Side-chain replacements in a minibinder for an AraC effector-binding domain-containing protein

The starting design was an 88-residue helical minibinder that lay with its third helix against the target, an AraC effector-binding domain-containing protein. All structures and binding effects described here came from a structure prediction model, not from laboratory measurements.

Target sequence: MTFEFDFSEQEAQNIIAIRTRSAAQDLPQVLGKAFGTLLNYINEMGVQATGAPFVGYFNMDMQDLDIEVGFPVAEPLAEKGEIKPGTIPAGKQLSCLYKGPYSQIEPAYNAIMDYAAANNYAWTGACYEFYLNDPADTPESELLTKIVMLIK

Starting design: GPMTFREILAEWAKEALEILEEYAKLAKENNLDEAYKNFVKVSIESAKELIEKLESESGPVSNSDKIRFLLLAVRVYMIQDVFERKMQ

Predicted starting complex, target first:
């Protein structure tokens, strides 16, 4: 399968998010709690997400991952508990849109990493996954996941 | 002696597999649609493949295999989340 990549300069994207730590083993529980808390915030505060939910990864320490769980928003929003306004920083991004079962996404990750290396793009260590459609009502062959690497 | 990280990651993948197998059982028991059942089935197959790879190799765990585990963990979250929403 051939993957297509987009390399571009992006403006800062406002987000509402929870930044937290997790062992990889605990990700299902941590993600469930974080997204649940964020969805309650969105409902209770009447805020609007302007894009897909995401998970950001800022290291590869499998026993102490630095992650960010959030939604894009149009402008900075109020803090509430662990929920903070923030940004996906302005700058260079390399992205790949993956269509297909999430369980088979690994080749897309290998391809974007290889593409970055071949083009001498210096990865910052920050990577985001955006979940563009809902697995609850989308056949898995039609799932869309966007992988974004922040480039120095 | 203490477990290697390869052994730890293999054990974490086996725990994920147990969870996925429970959701396959729950999906059948609750008559969930074929798309959901297939979603769980493919995830079980992916978990088994990762376990087999981790146990058949030696040395440091590759970044590729670490990523495979992270993807499996996110998939477990998705399966749990979708199940709960369908039961509402």
């Amino acid at each position: 399968m051939t993957f297509e990549f987009d390399f571009s300069e992006q403006e800062a994207q406002n987000i509402i998010a929870i930044r937290t730590r997790s062992a990889a083993q605990d990700l299902p529980q941590v993600l469930g709690k974080a997204f649940g808390t964020l969805l309650n915030y969105i409902n209770e505060m009447g805020v609007q997400a302007t894009g897909a939910p995401f998970v950001g990864y800022f290291n590869m320490d499998m026993q102490d991952l630095d992650i960010e769980v959030g939604f894009p928003v149009a402008e900075p929003l109020a803090e509430k508990g662990e929920i903070k306004p923030g940004t996906i920083p302005a700058g260079k991004q390399l992205s790949c849109l993956y269509k297909g079962p999430y369980s088979q996404i690994e080749p897309a990750y290998n391809a974007i990493m290889d593409y970055a290396a071949a083009n001498n793009y210096a990865w910052t260590g920050a990577c985001y996954e955006f979940y563009l459609n809902d697995p609850a009502d989308t056949p898995e062959s039609e799932l869309l996941t966007k992988i974004v690497m922040l480039i120095k | 002696g203490p477990m290697t990280f390869r052994e730890i990651l293999a054990e974490w993948a086996k725990e994920a597999l147990e969870i996925l197998e429970e959701y396959a059982k729950l999906a059948k028991e609750n008559n969930l649609d074929e798309a959901y059942k297939n979603f769980v089935k493919v995830s079980i197959e992916s978990a088994k493949e990762l376990i087999e790879k981790l146990e058949s190799e030696s040395g440091p765990v590759s970044n590729s295999d670490k990523i495979r585990f992270l993807l499996l963990a996110v998939r477990v979250y998705m399966i749990q989340d979708v199940f709960e929403r369908k039961m509402q």

The binder's third helix ran between the target's helical residues Leu27, Pro28 and Leu31 and an aromatic patch formed by Tyr102 and Tyr131. Near its ends, it made salt bridges to the target's Glu106 and Asp134. The first helix reached the target's Ala24, Gln25 and Met62, while the second touched Glu140. Each mutant was made from, and compared with, the current lead, meaning the best design up to that point. Replacements always refer to binder positions.

The replacement p.Tyr77Phe, in the third helix, was predicted to be neutral and was not kept. Phenylalanine rested against the target's Pro28, Leu31, Gly32 and Phe35 just as tyrosine had, which suggested that the hydroxyl group added little on this nonpolar surface.

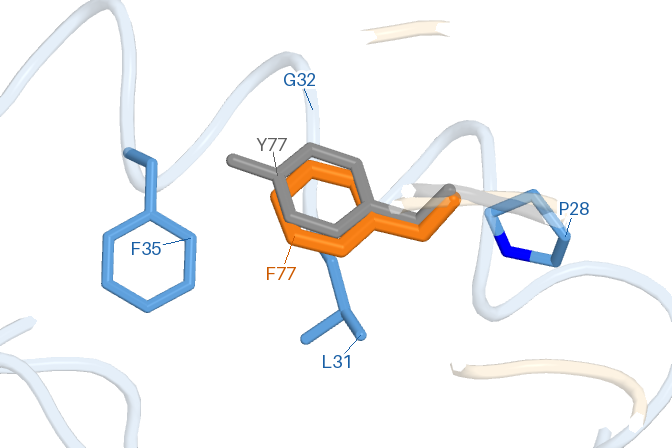
The p.Tyr77Phe site, with the old side chain in gray, the new one in orange, and target Pro28, Leu31, Gly32 and Phe35 in blue. Each close-up shows one of several predicted models, with close polar atoms joined by dashes; a bond that most other predictions lack is treated as absent in the text.

In the first helix, p.Phe5Gln came out behind in the prediction. Phenylalanine had leaned on Met62 in a target loop, whereas glutamine only grazed it. The binder's Leu9 picked up contact with Met62, but its Ser64 lost a hydrogen bond to target Glu106. A polar amide was probably a poorer partner for methionine than an aromatic ring.

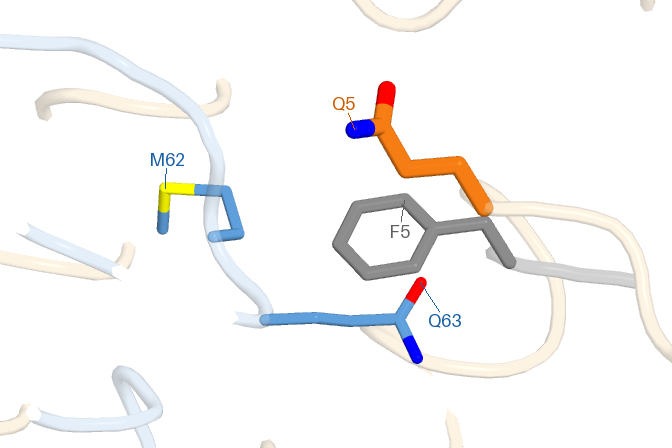
The p.Phe5Gln replacement beside target Met62 and Gln63.

With p.Ala73Leu, the design was predicted to bind far worse. Alanine, midway along the third helix, had sat against target Leu27 and Pro28, and leucine extended that contact to Gln25. Nearby, however, binder Phe69 lost target Gln25 and Met62, and binder Leu70 traded Met60 for Leu27. The branched side chain may have pushed its neighbors out of place.

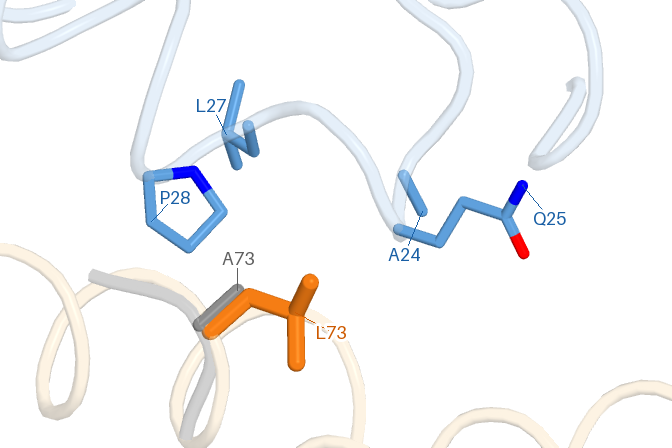
Target Ala24, Gln25, Leu27 and Pro28 around p.Ala73Leu.

Further along that helix, p.Gln80Tyr made the design much less likely to bind, by the model. Glutamine had only brushed the target's Pro28, and tyrosine found no consistent partner. These contacts did not explain so large an effect.

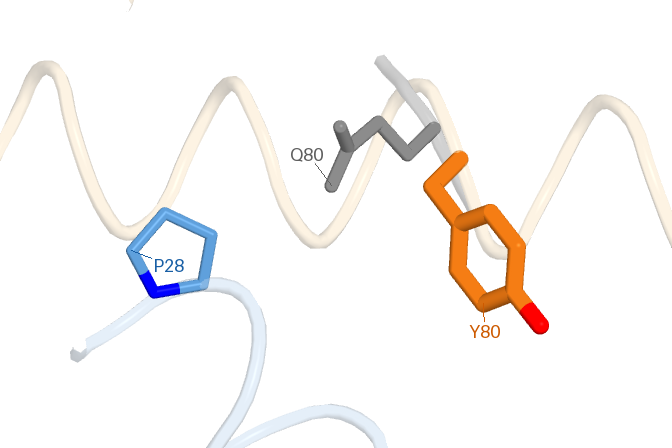
The p.Gln80Tyr replacement with target Pro28.

The p.Tyr77His mutant came out far behind in the prediction. Histidine still met the target's Pro28 and Leu31 but no longer reached Gly32 or Phe35. Its smaller, more polar ring seemed unable to cover the patch that tyrosine and phenylalanine both spanned.

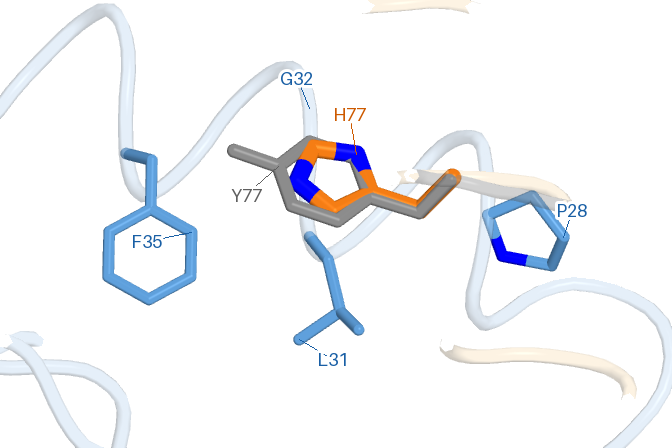
Target Pro28, Leu31, Gly32 and Phe35 around p.Tyr77His.

Back in the first helix, p.Trp12Thr was predicted to be strongly deleterious. Tryptophan had covered the target's Ala24 and Gln25 and formed a hydrogen bond to the latter. With threonine, the model could not place the binder reliably, perhaps because so short a side chain left that surface uncovered.

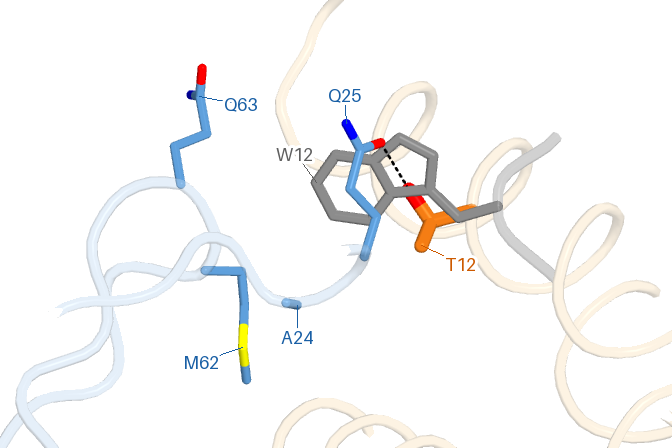
The p.Trp12Thr site with target Ala24, Gln25, Met62 and Gln63.

At the same position, p.Trp12His was predicted to destabilize the complex greatly. No dependable binding arrangement emerged, so new contacts could not be assigned. Histidine is aromatic and can donate a hydrogen bond, which suggested that the breadth of tryptophan's double ring also mattered against target Ala24 and Gln25.

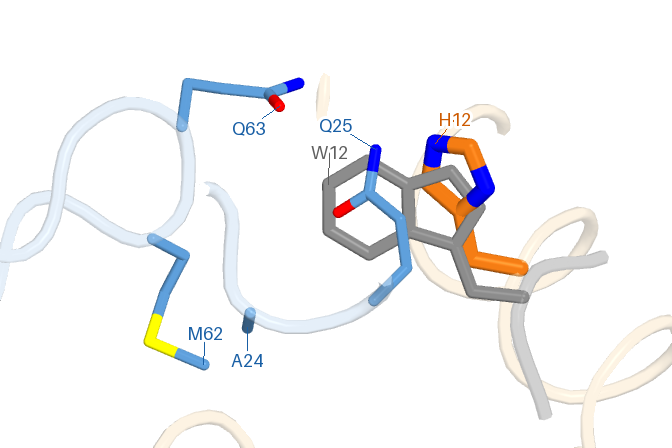
Target Ala24, Gln25, Met62 and Gln63 around p.Trp12His.

The third-helix mutant p.Leu70Asp was far less likely to bind, by the model. Leucine had nestled among the target's Met60, Met62 and Leu65, and with aspartate the binder's position became uncertain. A likely reason was the cost of stripping water from a charged group in such oily surroundings.

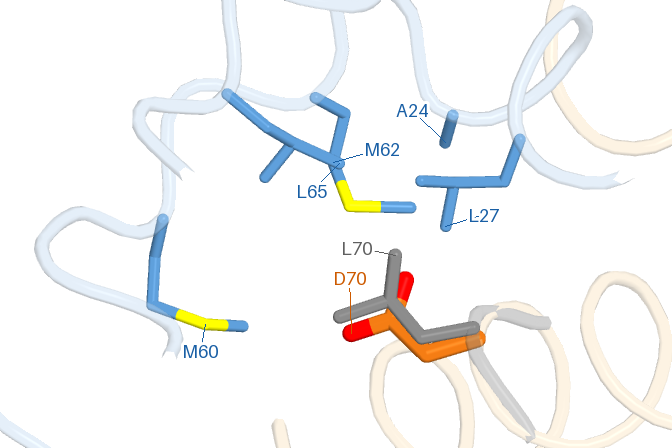
The p.Leu70Asp mutant laid onto the earlier design's pose, with target Met60, Met62 and Leu65.

Near the binder's C terminus, p.Arg85Lys gave a design predicted to bind worse. Both side chains formed a salt bridge to the target's Asp134, so the contacts left the difference unexplained. Arginine's flat guanidinium group can engage both oxygens of a carboxylate, which may have given it the better geometry.

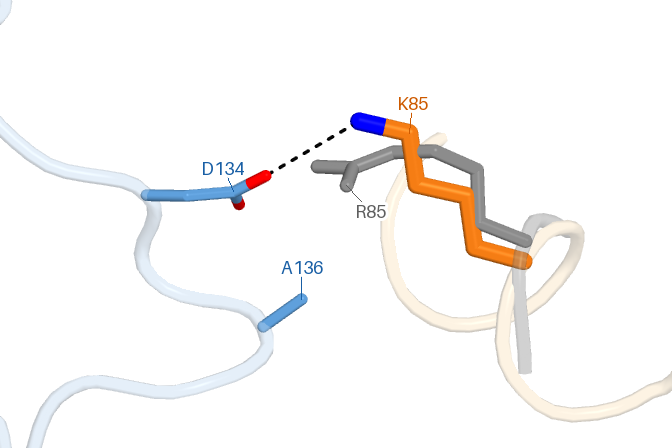
The p.Arg85Lys replacement beside target Asp134 and Ala136.

The prediction put p.Leu70Phe far behind the current lead. Leucine's fit against target Met60, Met62 and Leu65 gave way to a complex the model could not settle. Since phenylalanine is also hydrophobic, this site appeared to select for size and shape as well as nonpolar character.

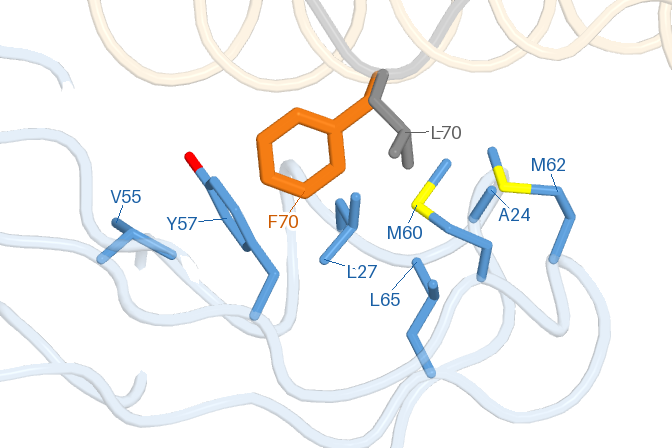
The p.Leu70Phe site among target Leu27, Tyr57, Met60, Met62 and Leu65.

The replacement p.Tyr77Ile was predicted to be highly deleterious. Tyrosine had stretched across the target helix from Pro28 to Phe35, but the isoleucine mutant had no trustworthy placement. A shorter side chain, branched next to the backbone, was presumably a poor substitute for a long, flat one.

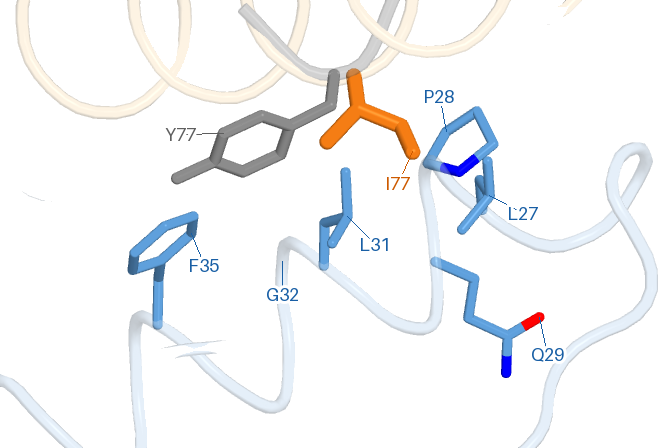
The p.Tyr77Ile mutant laid onto the earlier design's pose, with target Pro28, Leu31, Gly32 and Phe35.

Early in the third helix, p.Ile67Val came out about level in the prediction, so the starting design remained the current lead. Valine kept isoleucine's contact with the target's Tyr109, and the extra carbon was apparently dispensable.

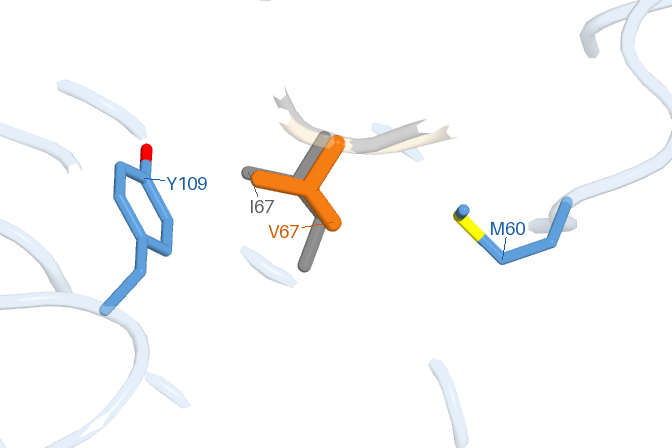
The p.Ile67Val replacement with target Met60 and Tyr109.

One turn along, p.Leu71Gly was predicted to be beneficial, and this mutant became the current lead. Leucine had pressed against the target's Tyr102, Ile105, Glu106 and Tyr109, whereas glycine only skimmed Tyr102. Elsewhere, binder Val42 gained contact with target Glu140, and binder Ile67 with target Glu106. The binder's Asn38 lost its hydrogen bond to Glu140, and its Leu70 drew away from target Leu65. Glycine usually carries a cost in a helix, so one reading was that leucine had crowded this spot and that removing it let the helix settle more comfortably. A side chain can touch many neighbors without fitting well among them.

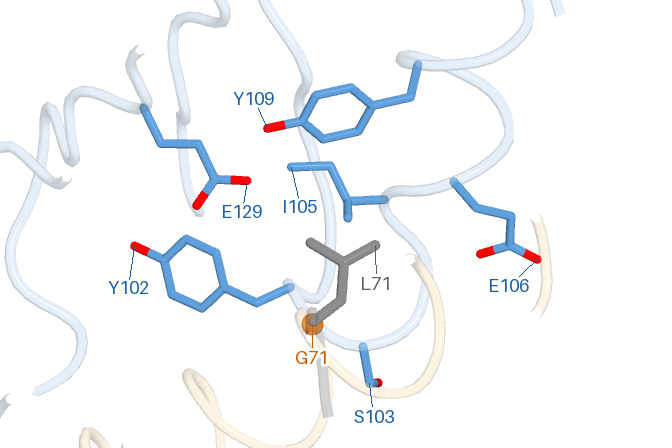
Target Tyr102, Ser103, Ile105, Glu106 and Tyr109 around p.Leu71Gly.

With Gly71 carried forward, p.Gln80Met was predicted to be neutral and was set aside. Methionine, like glutamine, made only glancing contact with the target's Pro28, so its more hydrophobic chain probably had little surface to bury.

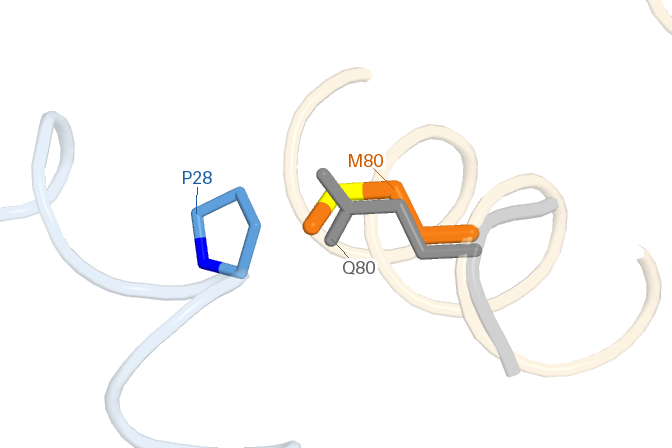
The p.Gln80Met replacement beside target Pro28.

The p.Tyr77Val mutant was predicted to bind far worse than the current lead. Valine retained the target's Pro28 and Leu31 but fell short of Gly32 and Phe35. Histidine had lost the same partners despite its different chemistry, pointing to reach as a central requirement here.

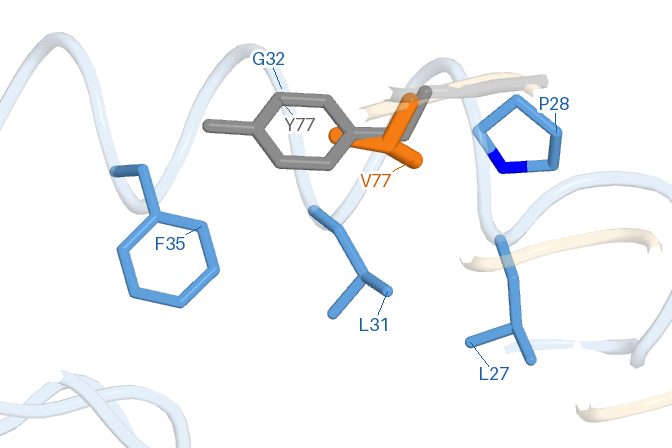
The p.Tyr77Val site with target Pro28, Leu31, Gly32 and Phe35.

At the next position, p.Met78Tyr was predicted to destabilize the complex severely. Methionine had lain against the target's Tyr102, Tyr131 and Pro135, and with tyrosine the model found no convincing way to dock the binder. A flexible chain could plausibly bend between those rings where another rigid ring could not.

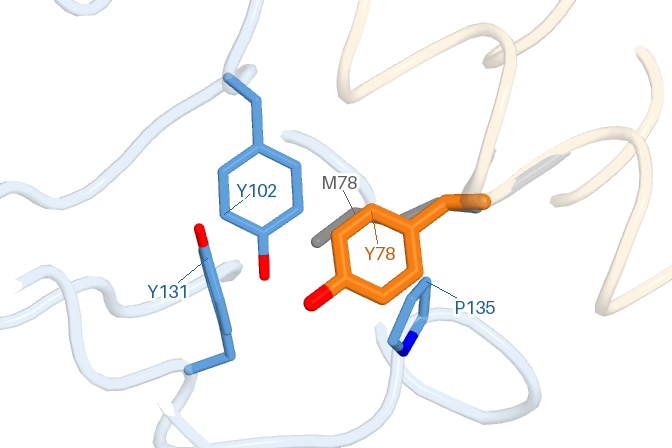
The p.Met78Tyr mutant laid onto the earlier design's pose, with target Tyr102, Tyr131 and Pro135.

The charge reversal p.Arg75Asp, in the third helix, came out ahead in the prediction and joined Gly71 in the current lead. In the preceding lead, arginine had formed a salt bridge with the target's Glu140. Aspartate instead tucked against target Tyr102 and Ser103, hydrogen bonding to the backbone of both and to the serine side chain. In the binder's second helix, Phe39 gained contact with target Tyr102 and Leu143, and Val42 with Pro101. This target loop leads into a helix, where backbone NH groups often lack partners, and a short carboxylate was probably well suited to cap them.

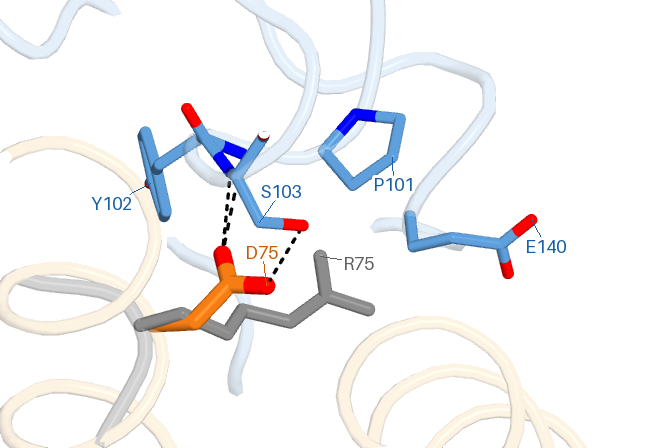
Target Pro101, Tyr102, Ser103 and Glu140 around p.Arg75Asp.

On that background, p.Ala73Met left the design about as likely to bind, by the model, and was not adopted. Methionine added the target's Ala24 and Gln25 to alanine's contacts with Leu27 and Pro28, while binder Glu15 lost a hydrogen bond to Gln25. An unbranched chain may have been easier to accommodate than leucine, although the two were tried in different leads.

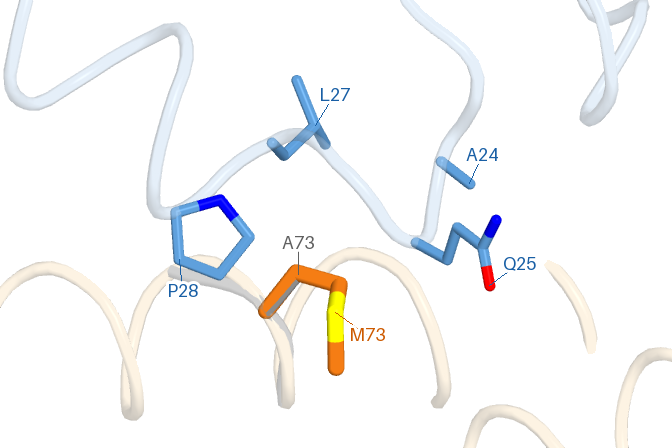
The p.Ala73Met site with target Ala24, Gln25, Leu27 and Pro28.

In the second helix, p.Ala35Gly was predicted to be neutral, leaving the current lead unchanged. Alanine had scarcely reached the target's Pro139 and Glu140, and glycine stayed faintly in touch with Glu140 alone. The methyl group seemed to matter little at this edge of the interface.

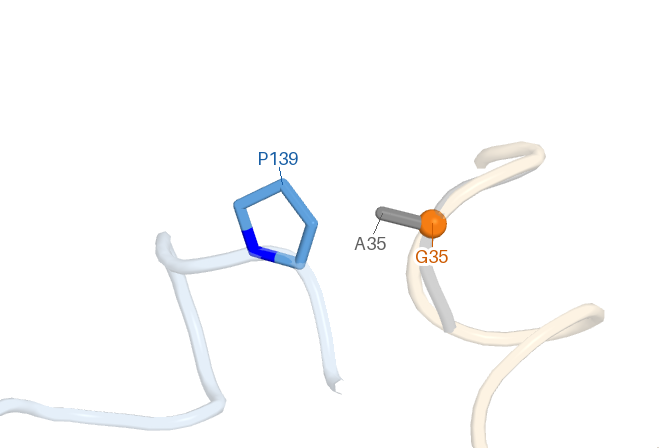
The p.Ala35Gly replacement beside target Pro139.

The best design overall carried p.Leu71Gly and p.Arg75Asp, and it was predicted to bind far better than the start. In its confidently modelled interface, the backbone of binder Gly71 formed a hydrogen bond with that of target Ser103, while binder Ser46 bonded to Ser103 and Gln104.

Final design: GPMTFREILAEWAKEALEILEEYAKLAKENNLDEAYKNFVKVSIESAKELIEKLESESGPVSNSDKIRFLGLAVDVYMIQDVFERKMQ

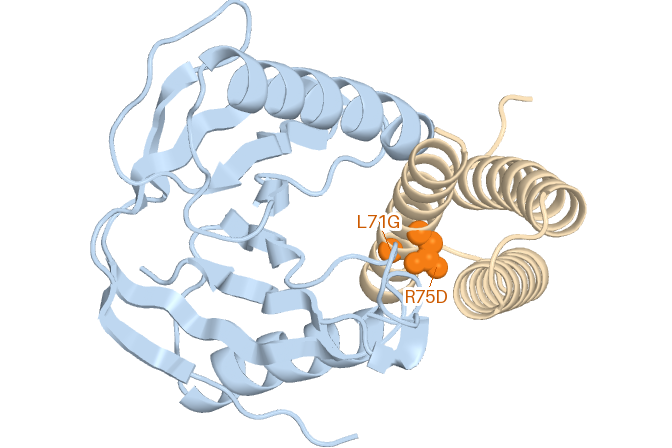
The whole final complex, with the target in pale blue, the binder in pale orange, and side chains that differ from the start as orange spheres.

For this target, the predictions favored a close, polar fit to the loop holding Tyr102 and Ser103, with glycine at binder position 71 and aspartate at 75. Around that center they preferred a large aromatic side chain at 77, either tyrosine or phenylalanine, along with tryptophan at 12, phenylalanine at 5, leucine at 70 and flexible methionine at 78. Arginine was preferred to lysine at 85, opposite the target's Asp134. There was latitude for valine at 67, methionine at 73 or 80, and glycine at 35, though none brought a predicted gain. The choices to avoid, by the model, were shorter or more polar side chains at the aromatic anchors, aspartate or phenylalanine at 70, leucine at 73, and tyrosine at 78 or 80.